Reading a minibinder interface, swap by swap

The target is a STAS domain-containing protein from Pontibacillus, possibly just one domain of it: MKKTLMRQVNNQFPAPCLTINKKYTILEYTQEASEMFHLTPSLWEIIEEGSHTKVKEWIVPSEPKAKVEINMITASKQVVLVDLYVKWTNDLQAELMIFPKEGQNQHVSKMLDRLQTRLNETNFELLQEKEKLEDAIHENNKLSAPFIHLSEDTSLIPLFGDISEEKLLTIKDQVLSNAHSHETDCLLFDFTAVGEIHQEGIYVLKDLFTSLLYMGKQVVIVGIKPVQAQRLHHLKIRFNLSFVTSLQEAIHRFGA

The starting design is a 63-residue minibinder: MTFDEEFDKEIQTDEEAIAFMERLVEEGVPLKKITEYFVKSMLNLDLDDEVVDELMEILKAYQ

The two are predicted to dock like this:
């Protein structure tokens, strides 16, 4: 009897993913999939029995792309409802992406945390192309909310990716609305995971900071890199705000 | 006077920014702190672009 080897692959997208063949044998898996499920070569071991018929019906090469809602069994033996996205890359293999529906905000939060950790360790530009998929997942997700409350008086606004005009206009409205509604005195803008800062986006950012200062808030910029600051100077952009190099120091100095 | 107080009160010109940065390097100030003064200079002072490039080279050499 031949033994089918599963292999772990590194995926730039931080989500549970599998590759299967026509016999529903798992060929490849991501770290996230191995953390969520107890993987064996048989896909059936992680599909709840009541969903087996639906998998056989909808996950077939004659349907090259499919989305199906099924129940799966986690490593802790819990049944979770998921959205399963399927793409047959040829008639022989399919890629599966698994999005648990129960506790959706919690899973998205875990994915965002892993993404931020990987931004500190990986090539940032490759990660940007994956953000488009995350935006589709997060449209109704409060986890993209601009405020993380560190204390009664201090909030953190994490920024990541390239800073564009469109992204910042959306963030600006959310930040100003929350600052008006909350009694936060100090706002920490974390640039640690920020890549390219586009000129059009910078003017939106300056307008946001000016508005917050007008509202009587303290604004602190965290983690801008020297090359980013040099570029801002060449563009004749002045903020006249407090700066610290790390989030840890910012919390220590301003996080009372 | 501390370096923070000196920067806030006395550092405004191209020549002052260069001299301040060079003194921070000479005195062995921690990289985190020198980086903060570099960023502060870039965003708060009206420096010539050539001076900005010189300050960046000083910072790169310290690393």
């Amino acid at each position: 009897m031949k033994k089918t080897l599963m292999r772990q692959v590194n995926n730039q997208f931080p989500a549970p993913c599998l590759t299967i063949n026509k016999k529903y044998t798992i060929l490849e898996y991501t770290q996230e999939a191995s953390e969520m499920f107890h993987l064996t070569p048989s896909l059936w071991e992680i599909i709840e029995e009541g969903s087996h018929t639906k998998v056989k019906e909808w996950i077939v090469p004659s349907e090259p792309k499919a989305k199906v809602e099924i129940n799966m069994i986690t490593a802790s033996k819990q049944v979770v409802l998921v959205d399963l996205y399927v793409k047959w890359t040829n008639d022989l293999q399919a890629e599966l992406m698994i999005f648990p529906k129960e506790g959706q905000n919690q899973h998205v939060s875990k994915m965002l945390d892993r993404l931020q950790t990987r931004l500190n360790e990986t090539n940032f530009e490759l990660l940007q192309e994956k953000e488009k998929l995350e935006d589709a997942i997060h449209e109704n997700n409060k986890l993209s909310a601009p405020f993380i409350h560190l204390s009664e008086d201090t909030s953190l606004i994490p920024l990541f990716g390239d800073i564009s005009e469109e992204k910042l206009l959306t963030i600006k409205d959310q930040v100003l609305s929350n600052a008006h509604s909350h009694e936060t005195d100090c706002l920490l803008f974390d640039f640690t995971a920020v890549g390219e800062i586009h000129q059009e986006g910078i003017y939106v950012l300056k307008d946001l900071f000016t508005s917050l200062l007008y509202m009587g808030k303290q604004v602190v910029i965290v983690g801008i890199k020297p090359v980013q600051a040099q570029r801002l100077h060449h563009l004749k952009i002045r903020f006249n705000l407090s700066f610290v190099t790390s989030l840890q120091e910012a919390i220590h100095r301003f996080g009372a | 006077m501390t370096f923070d107080e000196e920067f806030d009160k006395e550092i405004q010109t191209d020549e002052e920014a260069i001299a301040f940065m060079e003194r921070l390097v000479e005195e062995g100030v921690p990289l985190k702190k020198i980086t903060e003064y570099f960023v502060k200079s870039m965003l708060n002072l009206d420096l010539d672009d050539e001076v900005v490039d010189e300050l960046m080279e000083i910072l790169k050499a310290y690393q």

The site spans helices and loops near the target's C-terminus, so residues numbered above 200 are the target's and those up to 63 are the binder's. The binder's third helix lies across P226, A229 and F243, the following loop meets H233 and R238, and the fourth helix faces Q230 and H234. Each step is compared with the incumbent, the best design so far. All structures and outcomes here are computed, with no experiment behind them.

What happens with M to T at position 42 and D to Y at position 46? M42 rests against A229, Q230 and H233, while D46 forms a salt bridge with R238.

Result: The variant ranks lower. T42 no longer reaches Q230, Y46 meets R238 without a complementary charge, and L43 loses its backbone hydrogen bond to F239. Either swap could be responsible.

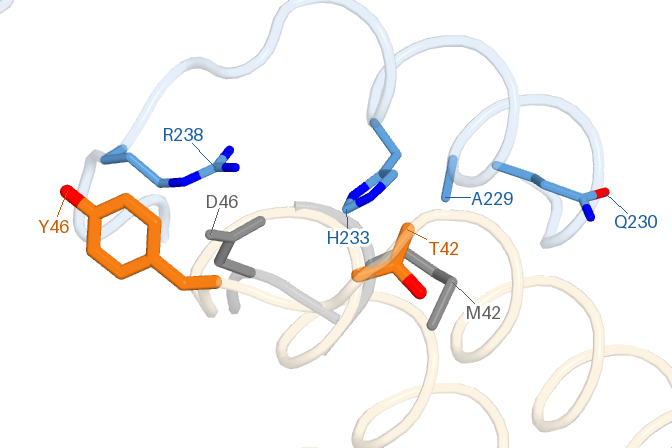
M to T at position 42 and D to Y at position 46, with old side chains gray, new ones orange, and target A229, Q230, H233 and R238 blue. These views use one predicted model apiece and draw its polar contacts as dashes; the text goes by what most predictions agree on, which may be fewer bonds.

How about K to A at position 32 and L to W at position 45? K32, in the third helix, grazes T245 and S246, and the loop residue L45 hydrogen-bonds to H233 and R238 through its backbone.

Result: Predicted binding is essentially unchanged, and the incumbent stays. W45 keeps the H233 bond but not the one to R238. Neither original side chain seems to contribute much.

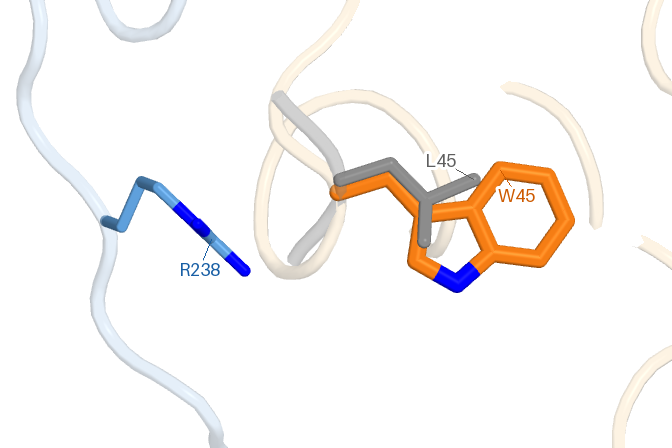
L to W at position 45, beside target R238.

What follows from E to S at position 36 and L to I at position 47? E36 leans on T245 near the like-charged E249, and the backbone of L47 bonds to H233.

Result: The pair is expected to reduce affinity sharply. The binder shifts, with S36 only brushing F243 and T245, although I47 keeps its bond. Lost reach at position 36 may outweigh any relief from charge repulsion.

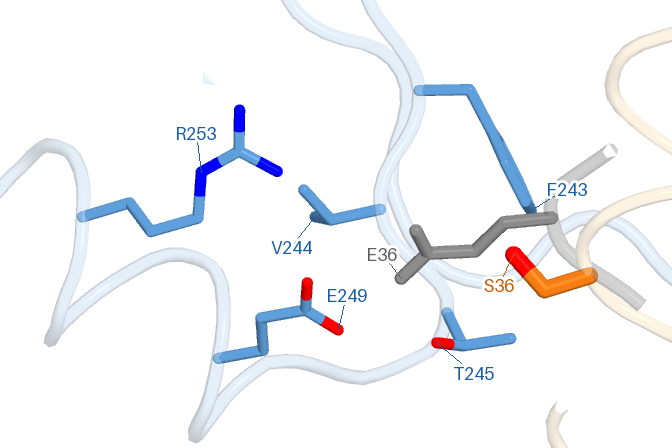
E to S at position 36, near target F243, T245 and E249.

What of E to Y at position 36, V to I at position 52 and M to F at position 56? E36 contacts T245. In the fourth helix, V52 touches Q230, H233 and H234, and M56 covers P226, V227 and Q230.

Result: This design ranks far lower and cannot be placed reliably on the target. All three side chains grow, so crowding is possible, but no contacts are available to confirm it.

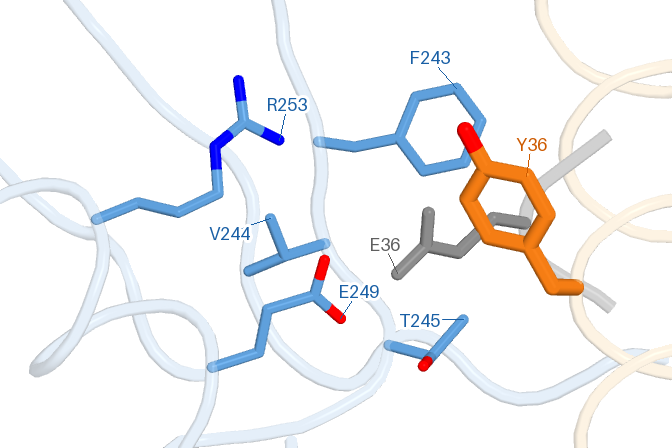
E to Y at position 36, with target T245, E249 and R253.

How do L to D at position 43 and D to T at position 49 fare? L43 lies against F243 and bonds backbone to backbone with F239. D49 hydrogen-bonds to H234 and pairs with K236.

Result: Binding is predicted to be much weaker. In a shifted pose, D43 gains a salt bridge to R253 and a bond to F243's backbone, while T49 merely skims H233. These gains apparently cannot replace the links to F239, H234 and K236.

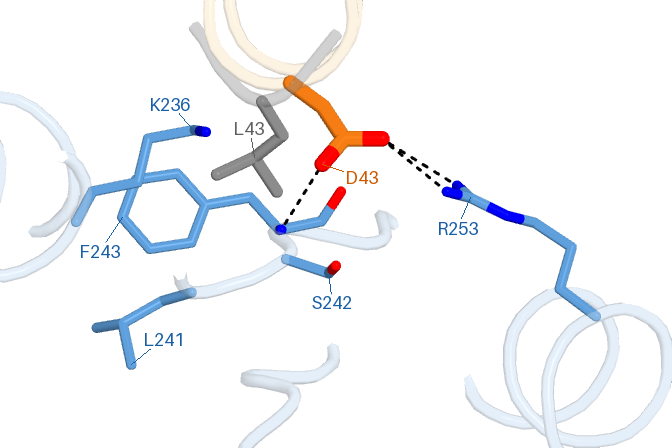
L to D at position 43 near target F243 and R253, with the old binder overlaid on the new pose.

What comes of K to R at position 32, E to Y at position 36 and M to H at position 56? K32 and E36 sit by T245, and M56 spans P226, V227 and Q230.

Result: The swaps are predicted to destabilize the complex greatly, and no dependable arrangement emerges. Replacing E36 is a recurring suspect, though polar histidine may also suit P226 and V227 poorly.

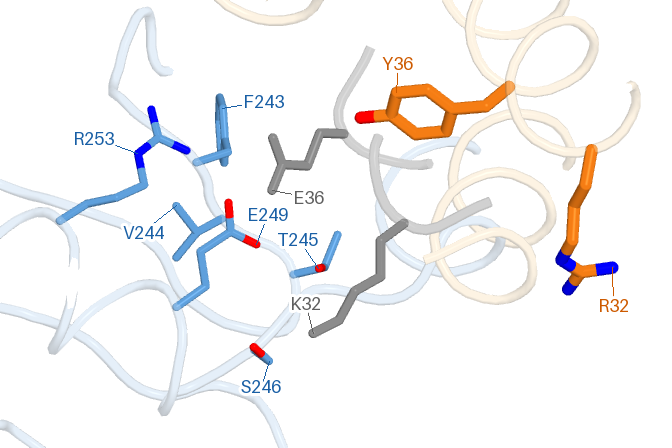
E to Y at position 36 and K to R at position 32, overlaid on the earlier pose near target T245, S246 and E249.

And M to Y at position 42 with D to N at position 49? M42 fits against A229, Q230 and H233, and D49 engages H234 and K236.

Result: The variant is predicted to bind far worse, and its placement is uncertain. A rigid ring may not fit where flexible methionine does, and asparagine lacks the charge to pair with K236.

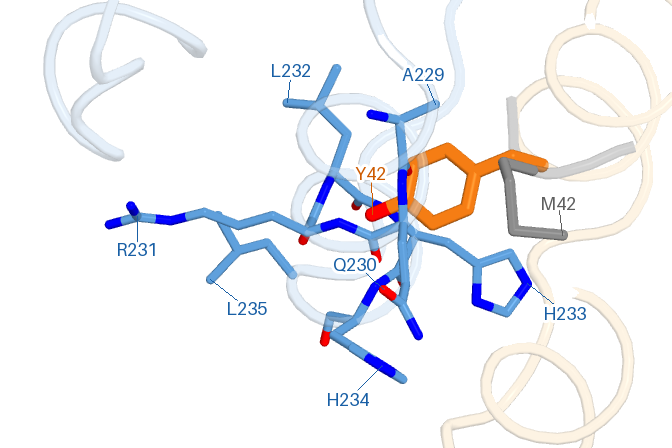
M to Y at position 42, overlaid on the earlier pose by target A229, Q230 and H233.

What about M to G at position 42 and D to L at position 46? M42 contacts the target helix around A229, and D46 pairs with R238.

Result: A large drop in affinity is expected, with no trustworthy pose. Glycine removes side-chain packing and may loosen the helix, while leucine cannot form a salt bridge.

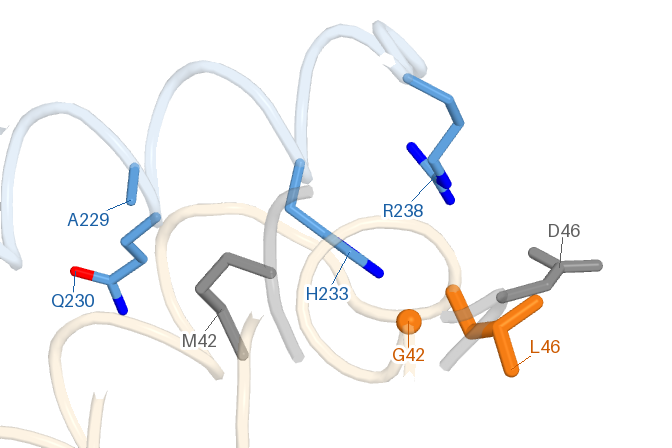
M to G at position 42 and D to L at position 46, overlaid on the earlier pose by target A229, H233 and R238.

What do I to L at position 18 and K to V at position 40 do? Neither I18, in the second helix, nor K40, in the third, touches the target consistently.

Result: The design ranks higher and becomes the incumbent. V40 settles against F243, and N44 adds contact with N240 and a hydrogen bond to L241's backbone. Nonpolar contact with the aromatic ring is a plausible cause, though L18 could help indirectly.

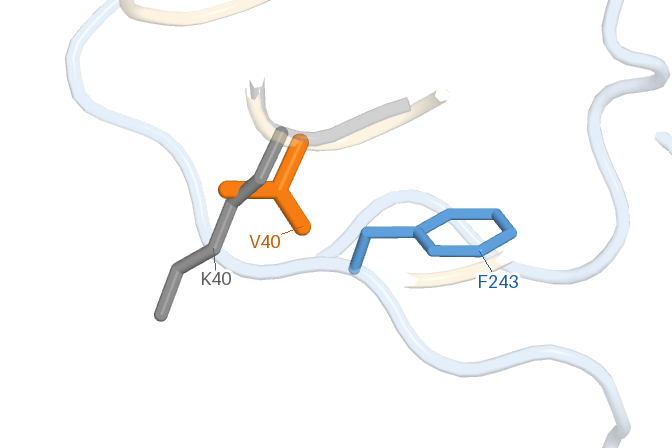
K to V at position 40, beside target F243.

How does this incumbent respond to K to E at position 32, V to I at position 39 and V to A at position 52? Here K32 rests on T245, V39 on A229 and F243, and V52 on Q230 and H233.

Result: It is predicted to bind more tightly, and all three swaps carry forward. I39 additionally reaches I224, and L43 gains A229, suggesting a better-filled hydrophobic centre. A52 retains only H233 and E32 hardly meets T245, but the three effects cannot be separated.

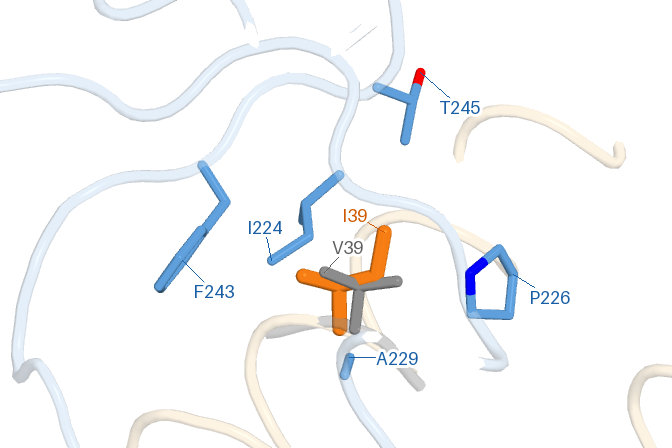
V to I at position 39, among target I224, A229 and F243.

What happens with V to F at position 40, L to E at position 43 and L to T at position 45? V40 touches F243, L43 nestles among A229, L232, F239 and F243, and L45's backbone bonds to R238.

Result: Predicted binding is worse. F40 finds no lasting contact, T45 lies against K236, and N44 lets go of N240. E43 keeps F243 but leaves A229 and L232, probably because a charge suits that nonpolar patch poorly.

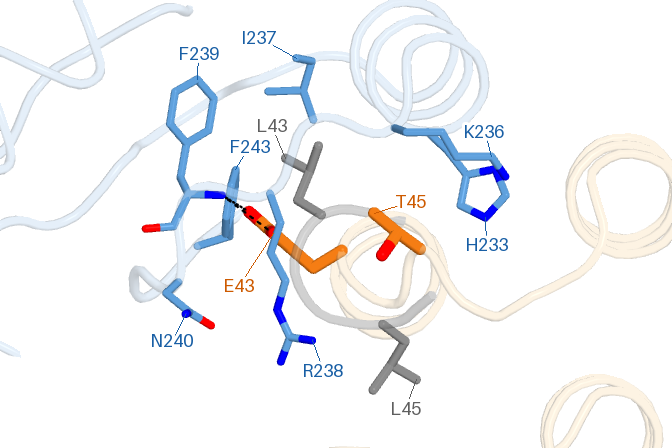
L to E at position 43 and L to T at position 45, near target K236, R238, F239 and F243.

What of Q to R at position 12, V to K at position 40 and A to V at position 52? Q12 sits in a loop without steady target contact, V40 meets F243, and A52 meets H233.

Result: The variant ranks much lower. K40 still touches F243 and V52 regains Q230, but N44 loses its bond to L241. R12 stays off the interface. These small changes do not readily explain so large a fall.

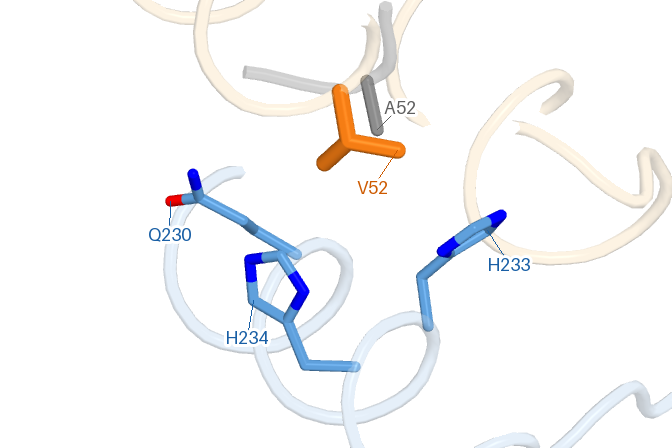
A to V at position 52, facing target Q230, H233 and H234.

How do E to A at position 36 and S to D at position 41 fare? In this incumbent E36 forms a salt bridge with R253, while S41 only grazes H233.

Result: They are expected to reduce affinity greatly, leaving the pose unresolved. Alanine cannot pair with R253, and aspartate may weaken the third helix.

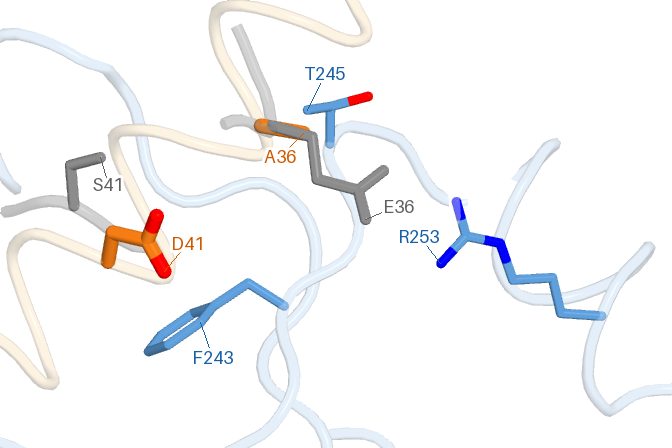
E to A at position 36 and S to D at position 41, overlaid on the earlier pose with target F243, T245 and R253.

What follows from T to D at position 35, L to S at position 45 and A to V at position 52? T35 contacts P226 and T245, L45's backbone bonds to R238, and A52 touches H233.

Result: This design is predicted to bind far more weakly. D35 loses T245, S45 loses the R238 bond, and the L43 contact with F239 and N44 bond to L241 disappear. V52 adds Q230 and H234, so its bulk may alter how the binder sits, though the other swaps could matter as much.

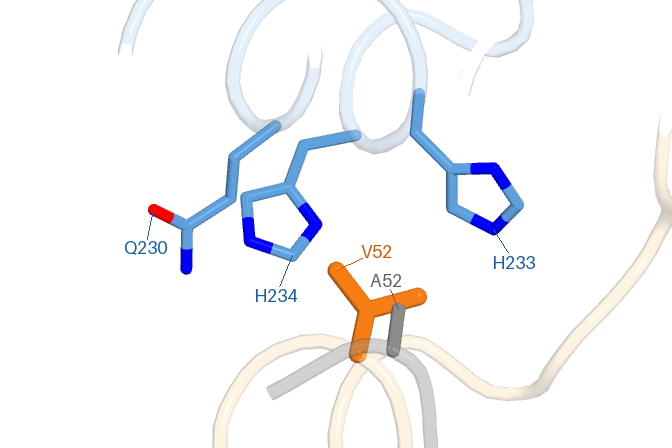
A to V at position 52, alongside target Q230, H233 and H234.

What about V to I at position 40 and L to I at position 45? V40 leans on F243, and L45 holds R238 through its backbone.

Result: The ranking is about level, so neither swap is kept. Both isoleucines reproduce the old contacts, as might be expected of similar nonpolar side chains.

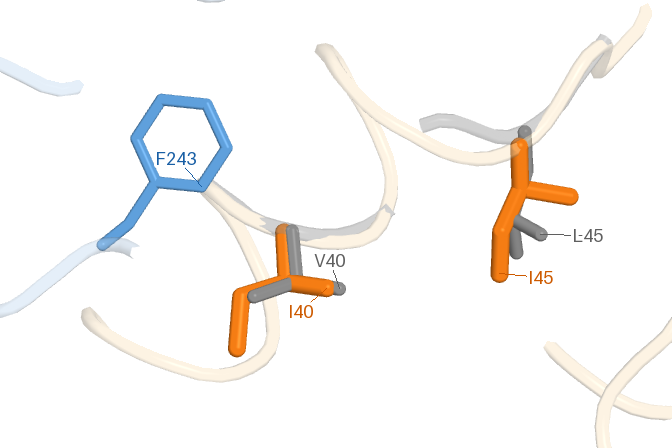
L to I at position 45 and V to I at position 40, with target F243.

And F to Y at position 3 with V to I at position 40? F3, in the first helix, has no regular target partner, and V40 lies on F243.

Result: The pair is predicted to stabilize the complex and joins the incumbent. I40 keeps F243, and Y3 makes no steady contact, so the contacts leave the gain unexplained. I40 also appears in the preceding neutral step, which suggests that its companion swap matters.

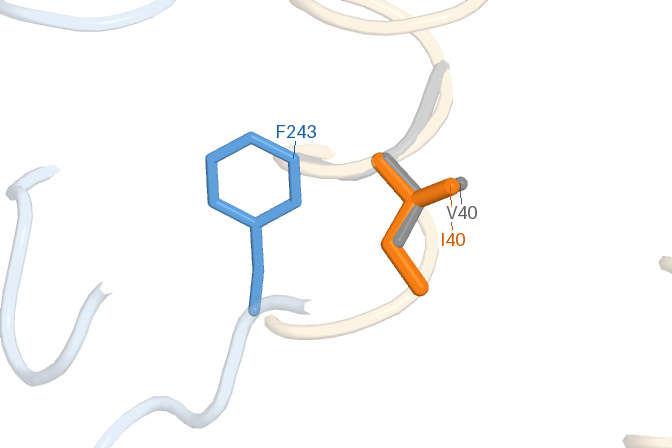
V to I at position 40, against target F243.

What comes of D to E at position 48 and M to F at position 56? The loop residue D48 brushes H233, and M56 covers P226, V227 and Q230.

Result: Expected affinity hardly moves, and the incumbent stands. Both new residues keep the same partners. Phenylalanine seems tolerable here, hinting that its earlier poor showing owes more to Y36 or I52.

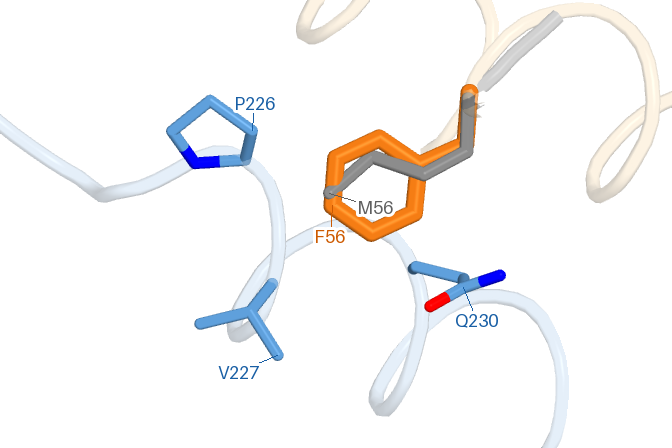
M to F at position 56, over target P226, V227 and Q230.

What do E to Y at position 36 and D to E at position 49 do? E36 pairs with R253, while D49 touches H234 and pairs with K236.

Result: The variant is predicted to bind much worse. The binder shifts, with Y36 against F243 and T245 and E49 hydrogen-bonded to H234. Both salt bridges are gone, a likely reason for the loss.

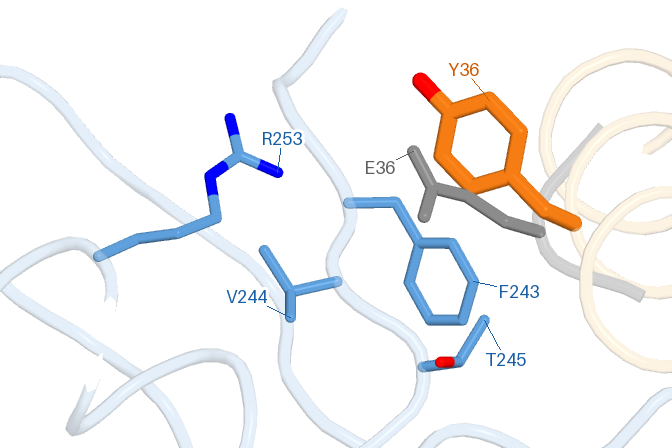
E to Y at position 36, near target F243, T245 and R253.

The best design overall carries Y3, L18, E32, I39, I40 and A52, and ranks far higher than the start: MTYDEEFDKEIQTDEEALAFMERLVEEGVPLEKITEYFIISMLNLDLDDEVADELMEILKAYQ

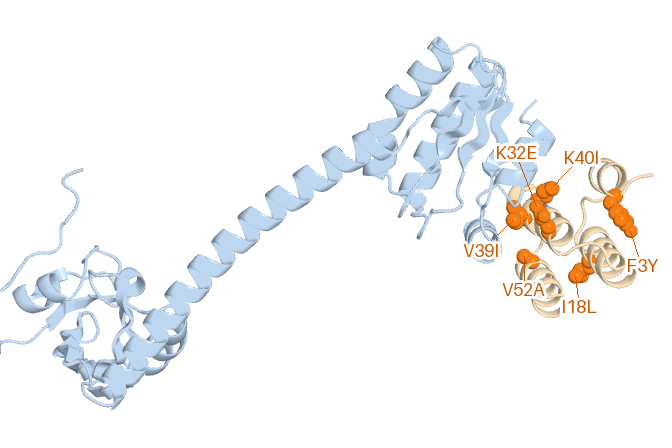
The final complex, with the target pale blue, the binder pale orange and side chains that differ from the start as orange spheres.

The predictions favor a nonpolar face on the binder's third helix: isoleucine at 39 reaching I224, valine or isoleucine at 40 on F243, methionine at 42 along A229, Q230 and H233, and leucine at 43 among L232, F239 and F243. Beside it, N44 bonds to the backbone of N240 and L241. On the fourth helix, they favor a small alanine at 52 against H233 and accept methionine or phenylalanine at 56 over P226 and V227.

Around this centre, the favored design pairs acids with the target's bases: E36 with R253, D46 with R238 and D49 with K236. Position 45 works mainly through its backbone and tolerates other large nonpolar residues. Because the swaps come in groups, each preference is an inference. With that caution, the predictions argue against replacing those three acids, exchanging M42 for a small or aromatic residue, putting a negative charge at 43, or enlarging position 52.